Student: The target is the SpoIIAA-like protein from Pontibacter: MVPEAPDYIVIKIKEEDKLLSNVWQRSVTSEEYRAGLSLVKQYLLQHDIHLWLADSRKLANVTFEDQQWLIKKLVPELLTSKLQKIARVMHADVFTYISFEQQMERAYQNHPILAETAQFTSVEAALSWLYLKG

The starting antibody Fv, numbered sequentially along each chain, is: VH: DVQLQESGPSLVKPSQTLSLTCSVTGDSISRSYWSWIRKFPGNRLEYMGFVDNRENTYYNPSLKSRISITRDTSKNQYYLDLNSVTTEDTATYYCANLGLSYWGQGTLVTVSA VL: DIVLTQSPATLSVTPGNSVSLSCRASQSVVSSLHWYQQKSHESPRLLIKYANNLQSGIPSRFSGSGSGTDFTLSINSVETEDFGMYFCQQDFSEDDTFGGGTKLEIK

This is the structural model for those sequences.
């Protein structure tokens, strides 16, 4: 299933696997980033999704304010979702000073039910990890 | 089932602090985020803010200097304090979860000399 | 702040007829627009999340549509228990906001 989305993001839902994948198609503005993630959040919550693959290899220039928006507006509802695993795919050349796991831990240190998260440099590695049981 | 119930005074004098309690049953408040909303005479709703699972708070900018939302997990309660009230703060106050799918019954607070 | 403008302010309808309530946002909220019903002396009740997602326990005569800035709540064959206030709410921006409401009343 491929929901309708703006040209800068492709969202795919594989319902039999309870998997949502989003692939950013280019660098985006803050407005596009927040709109695209709002759609991803909507579909994660509307469907029975346990596994989320976020392919962010083409994202650049995500601002500190965008990250704060994500923590404030996206993450809280995800804690009430059925998500079990979140895989983030990033360029091999990109360094992050704070991993997604560390951001989640800082925000939610007293909430142990958070989905397991991991970062990868390839979609194949991310999918292999997402499909591991347990 | 999750249930929320507001409690506190129904009358507050101008310049005082309005203090309300939300008691939650059917779930632990440590697992979710909790909001306060108010409805003015004339049916205008205003989102006031929330407290998260780590006691960080997010407040409506119009209230930011006057509002405090706190919680006590041992009592399964969270609280609203609104300082320096005026008659314009007269409203029905609701507690609710962050997603606004569970609401308390509401408590009318009148600010009057 | 994103301003939500609801129209009409009051809508009079005979039970059995269908109605549409409008909510217009001052800037795009994508699909982060939600609908609530509030009957007299009750707390608000969530009807629809994300423009068109009917919540569990809400009658199928309720439906929502729209995206971006223009949103509609539709009630097919209004029943007597449907009279009351209807509010839209957005949580896309950092500051959640509500519309001014539409009063649905018996004609």
């Amino acid at each position: 299933m491929v929901p309708e989305a703006p040209d800068y993001i492709v969202i795919k839902i594989k319902e039999e696997d309870k998997l949502l994948s989003n692939v950013w198609q280019r660098s985006v503005t803050s407005e596009e980033y927040r709109a695209g993630l709002s759609l991803v959040k909507q579909y994660l919550l509307q469907h029975d999704i346990h596994l989320w693959l976020a392919d962010s290899r083409k994202l650049a220039n995500v601002t500190f304010e965008d990250q704060q928006w994500l923590i404030k507006k996206l993450v809280p509802e995800l804690l009430t979702s059925k998500l079990q695993k979140i895989a983030r795919v990033m360029h091999a050349d990109v360094f992050t000073y704070i991993s997604f796991e560390q951001q989640m831990e800082r925000a939610y240190q007293n909430h142990p039910i958070l989905a397991e998260t991991a970062q990868f440099t390839s979609v194949e590695a991310a999918l292999s990890w997402l499909y591991l049981k347990g | 089932d999750v249930q929320l119930q507001e409690s506190g005074p129904s009358l507050v004098k101008p310049s005082q602090t309005l203090s309300l309690t939300c008691s939650v049953t059917g779930d632990s408040i440590s697992r979710s985020y909790w909001s306060w909303i108010r409805k003015f005479p004339g049916n205008r709703l205003e989102y006031m803010g929330f407290v998260d699972n780590r006691e960080n708070t997010y407040y409506n900018p119009s209230l930011k200097s006057r509002i405090s939302i706190t919680r006590d997990t041992s009592k399964n309660q969270y609280y609203l304090d609104l300082n320096s009230v005026t008659t314009e703060d007269t409203a029905t106050y609701y507690c609710a979860n962050l997603g606004l799918s569970y609401w308390g019954q509401g408590t009318l607070v009148t600010v009057s000399a | 702040d994103i301003v939500l403008t609801q129209s009409p302010a009051t809508l009079s309808v005979t039970p059995g007829n269908s109605v549409s309530l409008s909510c217009r946002a001052s800037q795009s909220v994508v699909s982060s627009l939600h609908w609530y019903q509030q009957k007299s002396h009750e707390s608000p009740r969530l009807l629809i999340k994300y423009a068109n997602n009917l919540q569990s326990g809400i009658p199928s005569r309720f439906s929502g549509s729209g995206s971006g800035t223009d949103f509609t709540l539709s009630i097919n064959s209004v029943e007597t228990e449907d009279f009351g206030m209807y509010f839209c709410q957005q949580d896309f921006s950092e500051d959640d906001t509500f519309g001014g409401g539409t009063k649905l009343e018996i004609k």

Tutor: Every structure here, and every gain, loss or tie, is a computational estimate rather than a measurement.

Student: Heavy-chain R54 hydrogen-bonds to the target's R106 backbone and contacts R106, Y108 and Q109. Light-chain Y50 rests against target K41, Q42 and L45. What is the verdict on R54K with Y50M?

Tutor: Strongly detrimental, as predicted, with no reliable pose. Lysine keeps the charge but reaches less far, and methionine lacks tyrosine's flat face. Either could matter.

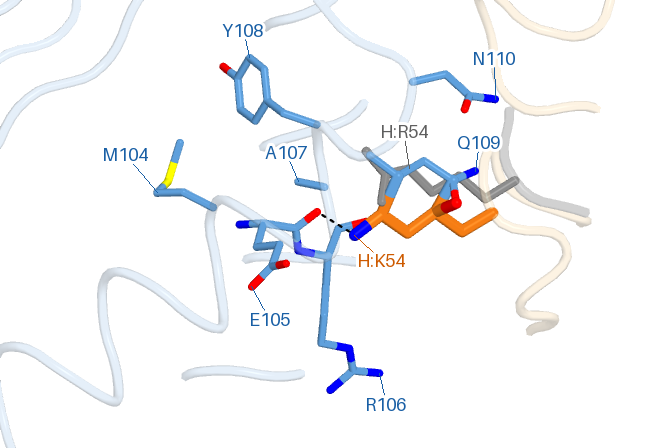
Heavy-chain R54K near target R106, Y108 and Q109, with the old side chain gray, the new orange and the target blue. The close-ups each come from a single predicted structure, whose polar contacts are dashed; only those that persist from model to model count as bonds in the text.

Student: Light-chain N52 makes no lasting contact. Light-chain D91 bonds through its backbone to target K73, near the like-charged E77. Does N52Q with D91S at least match the parent?

Tutor: No, it is predicted to fall far short, without a settled pose. The contacts don't explain this, since serine should ease repulsion.

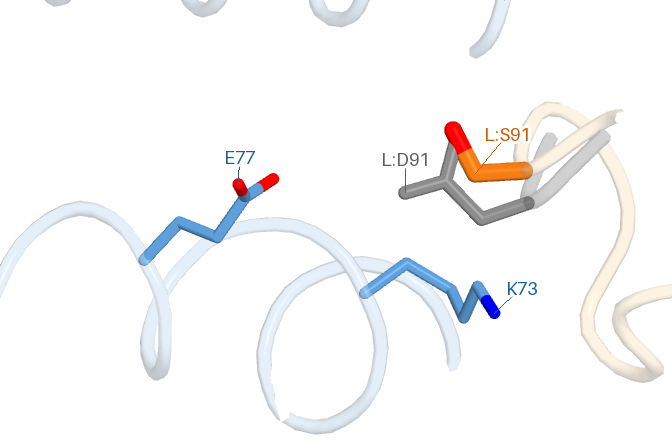
Light-chain D91S, overlaid on the parent's pose, near target K73 and E77.

Student: Heavy-chain Y58 leans on target K72. After Y58A, plus Y50N at the light-chain tyrosine against K41, Q42 and L45, is binding more or less avid?

Tutor: Much less avid, the model suggests, and the pose is uncertain. Removing two rings probably costs too much packing surface.

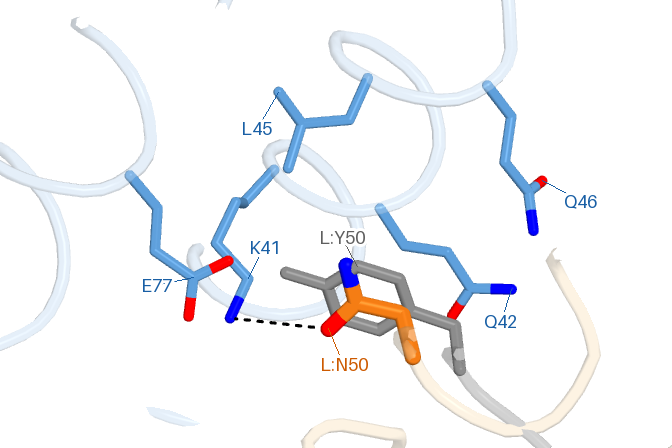
Light-chain Y50N near target K41, Q42 and L45.

Student: Light-chain S32 grazes target S38, and light-chain S93 bonds through its backbone to K73. Would S32Q with S93R be a step backward?

Tutor: Yes, predicted binding worsens sharply, leaving no convincing pose. Both changes add bulk, and arginine may be unwelcome near the target's positive K73.

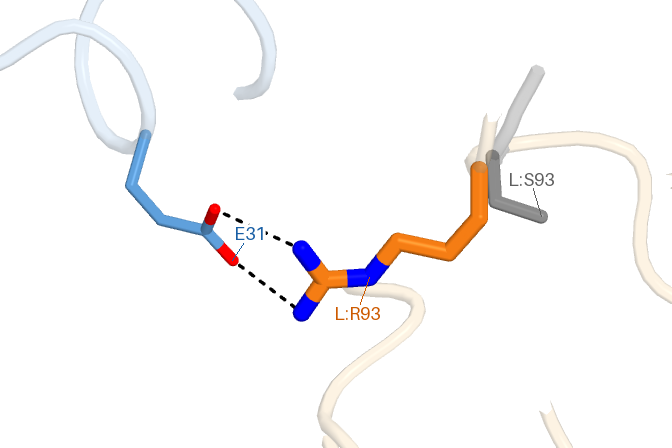
Light-chain S93R near target E31.

Student: Next to that serine, light-chain E94 brushes target R34, W69, K72 and K73. Your verdict on S93F with E94V?

Tutor: Very detrimental in the prediction, with no dependable pose. Phenylalanine may crowd the loop, while valine removes a charge suited to this basic patch.

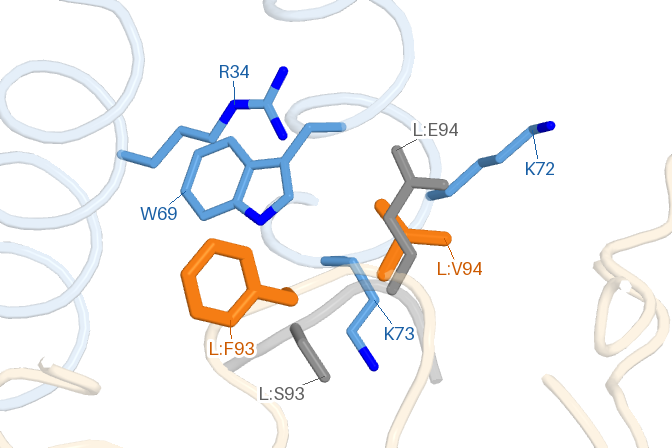
Light-chain S93F and E94V near target R34, W69, K72 and K73.

Student: Light-chain F92 packs against target R34, A35 and S38, and its backbone bonds to W69. Does F92Q, with E94Q at the same basic patch, hold the parent's level?

Tutor: No, it is computed to fall well below, with its placement unresolved. Losing the ring, the charge or both could be responsible.

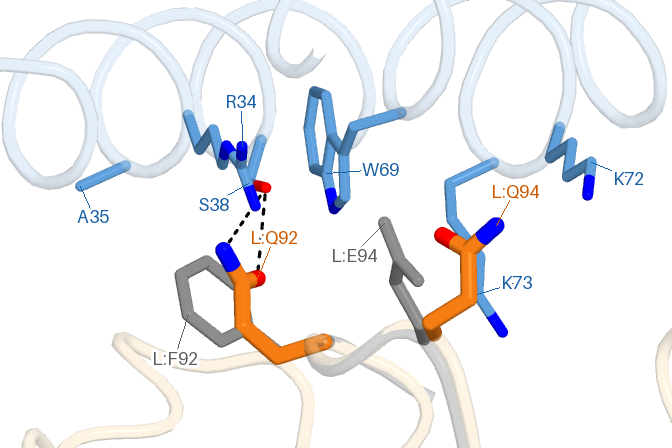
Light-chain F92Q and E94Q near target R34, S38, W69 and K73.

Student: Heavy-chain Y33 covers target P76 and L79, while light-chain N52 has no steady partner. How does avidity respond to Y33M with N52Y?

Tutor: Predicted binding looks unchanged, so the parent stays. M33 covers the same residues, suggesting that a nonpolar chain suffices. Y52 gains a hydrogen bond to target Q42, but light-chain S31 loses its own, perhaps an even trade.

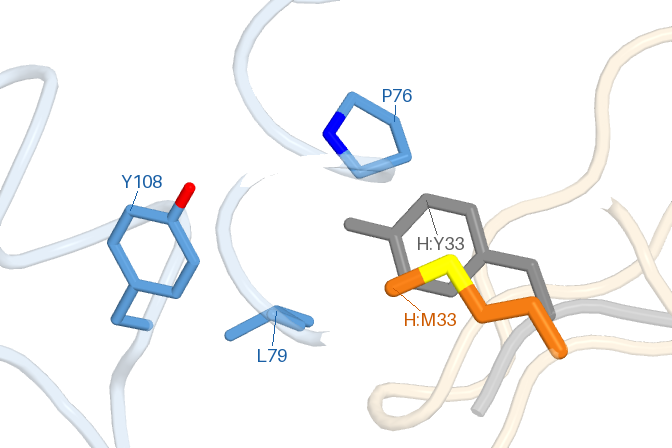
Heavy-chain Y33M near target P76, L79 and Y108.

Student: Is heavy-chain R54L with E55R a step backward? R54 holds the target's R106 backbone, Y108 and Q109; E55 has no regular contact.

Tutor: No, a predicted step forward, and this variant becomes the parent. L54 packs against R106 and Q109 without the hydrogen bond, and R55 finds no steady partner. The contacts don't explain the gain, but arginine at 54 appears dispensable.

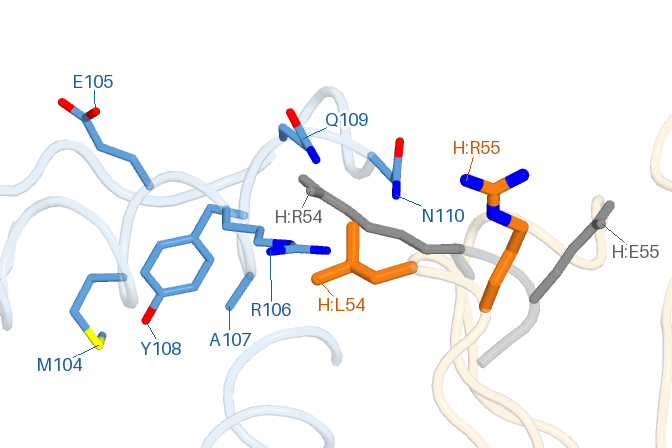
Heavy-chain R54L and E55R near target R106, Y108 and Q109.

Student: What about heavy-chain Y33F, over target P76 and L79, with light-chain S31T, where serine hydrogen-bonds to Q42?

Tutor: Beneficial, by the prediction, and both carry forward. F33 adds target T80, Y108 and H111 to its contacts. T31 keeps the Q42 bond, though light-chain E94 loses a backbone bond to K72. Dropping the hydroxyl may let the ring settle into this largely nonpolar patch, but threonine could contribute too.

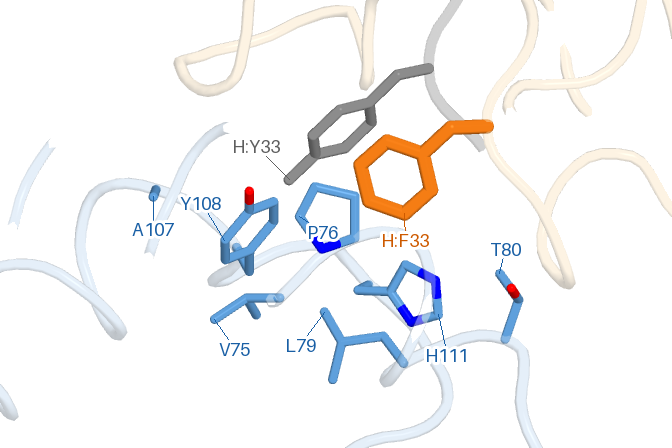
Heavy-chain Y33F near target P76, L79, T80, Y108 and H111.

Student: In this parent, heavy-chain L54 touches target N110 and light-chain Y50 touches Q42. Does L54F with Y50D clear the bar?

Tutor: No, it misses widely in the model, with no trustworthy pose. Phenylalanine may be too bulky, but this is another setback involving Y50, so I suspect that lost ring.

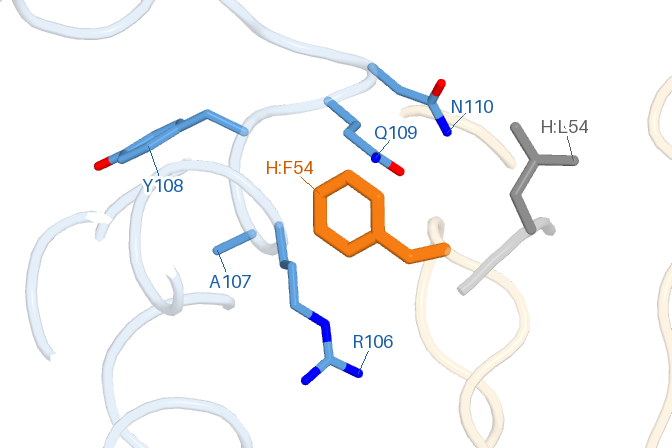
Heavy-chain L54F near target R106, Q109 and N110.

Student: Heavy-chain R31 skims target T80 and I113, and light-chain V30 nestles against A35 and L39. More or less avid after R31N with V30N?

Tutor: Far less, by the estimate, and no clear pose emerges. A polar amide probably suits the nonpolar A35 and L39 poorly, though losing the arginine may also count.

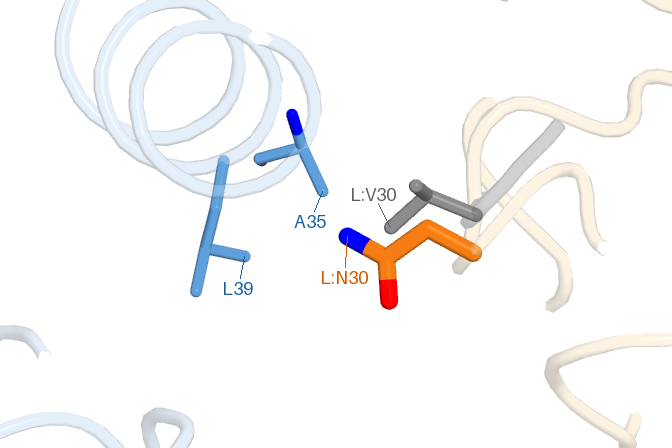
Light-chain V30N near target A35 and L39.

Student: Would light-chain Y50P with S93F set us back? The old residues contact target Q42 and, through the backbone, K73.

Tutor: Yes, predicted binding drops steeply and the pose is undetermined. Proline removes the aromatic face and may distort its loop. S93F has also appeared in a poor variant, so neither takes sole blame.

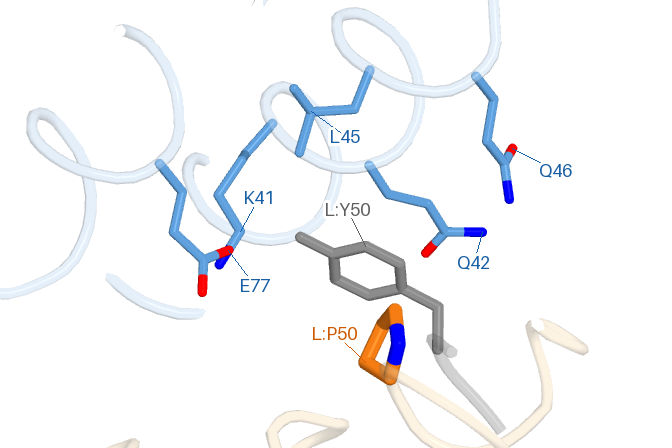
Light-chain Y50P near target K41, Q42 and L45.

Student: Heavy-chain S32 just reaches target T80, while light-chain F92 lies against R34, A35, S38 and W69. The verdict on S32F with F92L?

Tutor: Heavily detrimental, as modelled, without a credible pose. Leucine is nonpolar but may not replace a flat ring, and phenylalanine at 32 may not fit.

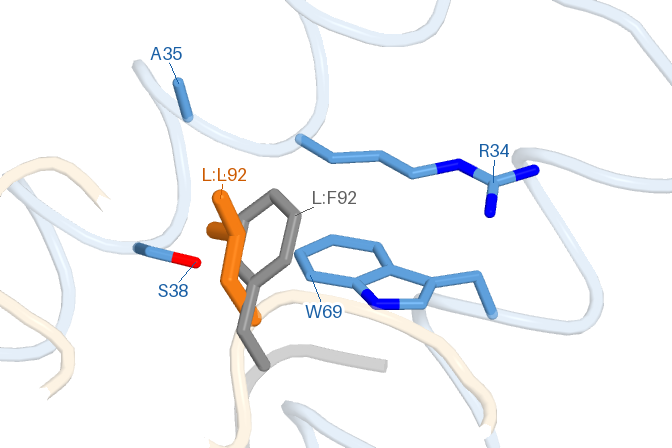
Light-chain F92L near target R34, A35, S38 and W69.

Student: Heavy-chain D52 lightly touches target A107, Y108 and H111, and heavy-chain Y58 now lacks a steady contact. Is D52L with Y58F at least as good as the parent?

Tutor: Yes, it is predicted to surpass it, and becomes the parent. L52 packs against Y108, which heavy-chain F33 releases, and F58 against K72. Heavy-chain N56 gains a bond to the R106 backbone, and light-chain E94 regains its K72 bond. Nonpolar side chains plausibly seat this loop better, though their shares can't be separated.

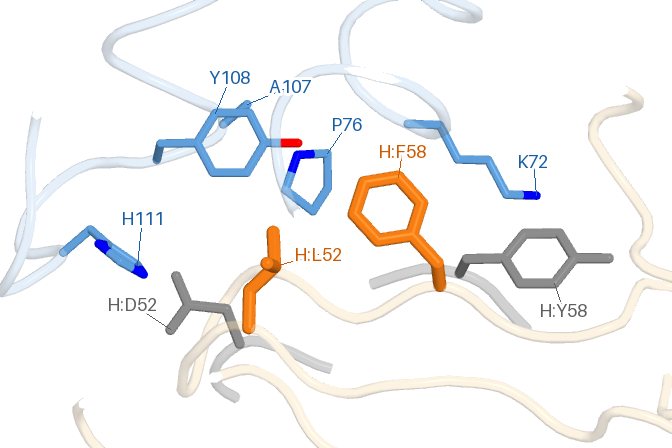
Heavy-chain D52L and Y58F near target K72, P76 and Y108.

Student: Heavy-chain S30 grazes target P112, and light-chain S93 still bonds to K73. Does S30A with S93A raise or lower avidity?

Tutor: Apparently neither in the prediction, so the parent remains. A30 brushes H111 and P112, and heavy-chain F33 recovers Y108. A93 keeps the backbone bond, suggesting that this position needs smallness more than a hydroxyl.

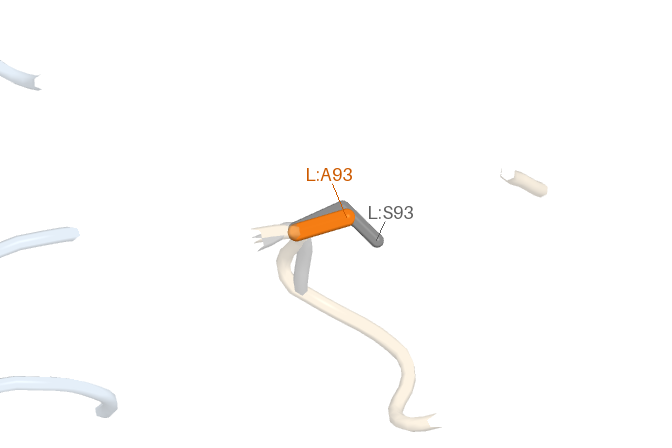
Light-chain S93A, with no target residue close enough to draw.

Student: Heavy-chain Y59 has only a glancing contact with target K72, and light-chain V30 sits against A35 and L39. Is Y59E with V30F a step backward?

Tutor: Yes, modelled binding worsens. E59 still only skims K72, F30 keeps A35 but loses L39, and heavy-chain N56 stops packing against A107. Compact valine probably fits better, though Y59E may share the cost.

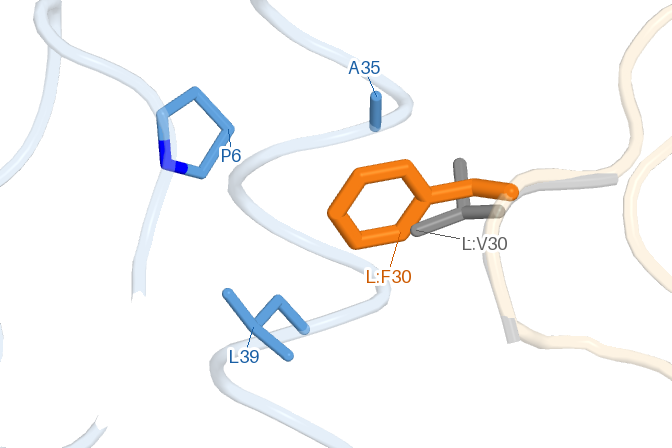
Light-chain V30F near target A35 and L39.

Student: Heavy-chain F50 presses on target P76, and light-chain D96 forms a salt bridge with K73. The verdict on F50W with D96P?

Tutor: Severely detrimental, by the calculation, with no firm pose. Proline cannot make that salt bridge, and tryptophan may crowd P76.

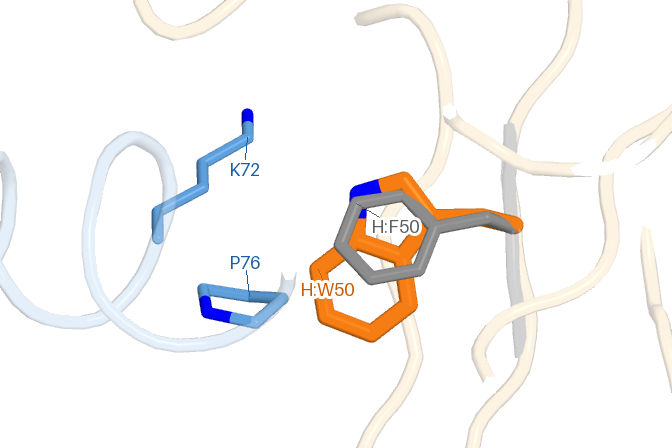
Heavy-chain F50W, overlaid on the parent's pose, near target K72 and P76.

Student: Which design is best overall?

Tutor: The one carrying heavy-chain Y33F, D52L, R54L, E55R and Y58F with light-chain S31T. It is predicted to be far better than the start, with a confidently modelled interface: VH: DVQLQESGPSLVKPSQTLSLTCSVTGDSISRSFWSWIRKFPGNRLEYMGFVLNLRNTFYNPSLKSRISITRDTSKNQYYLDLNSVTTEDTATYYCANLGLSYWGQGTLVTVSA VL: DIVLTQSPATLSVTPGNSVSLSCRASQSVVTSLHWYQQKSHESPRLLIKYANNLQSGIPSRFSGSGSGTDFTLSINSVETEDFGMYFCQQDFSEDDTFGGGTKLEIK

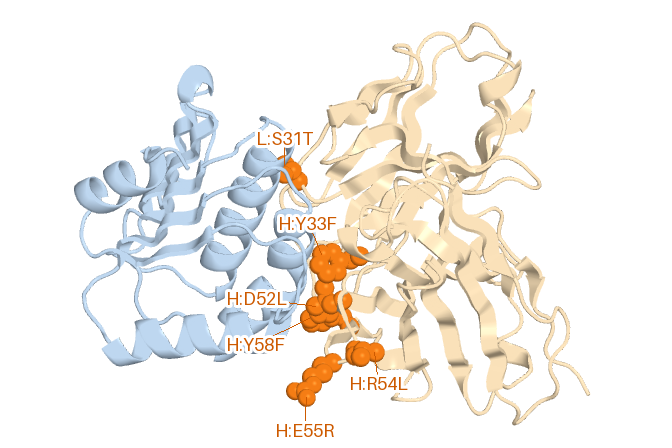
The final complex, with the target pale blue, the binder pale orange and the changed side chains as orange spheres.

Student: So what does this target want?

Tutor: The predictions favor nonpolar heavy-chain packing: F33, F50 and L98 around target P76, L52 against Y108, and F58 against K72. Heavy-chain N53 and N56 add hydrogen bonds to the target backbone at R106, A107 and Q109.

On the light-chain side, they favor compact V30 against A35 and L39, a hydroxyl at 31 for Q42, the Y50 and F92 rings, and a small residue at 93. K49 pairs with target E77 and D96 with K73, while the backbone at 91 to 94 holds W69, K72 and K73.

They argue against replacing those two light-chain rings, enlarging light-chain 93, making light-chain 30 polar or bulky, or removing the acids at light-chain 91, 94 and 96. Since every variant pairs two changes, each single-position preference remains an inference.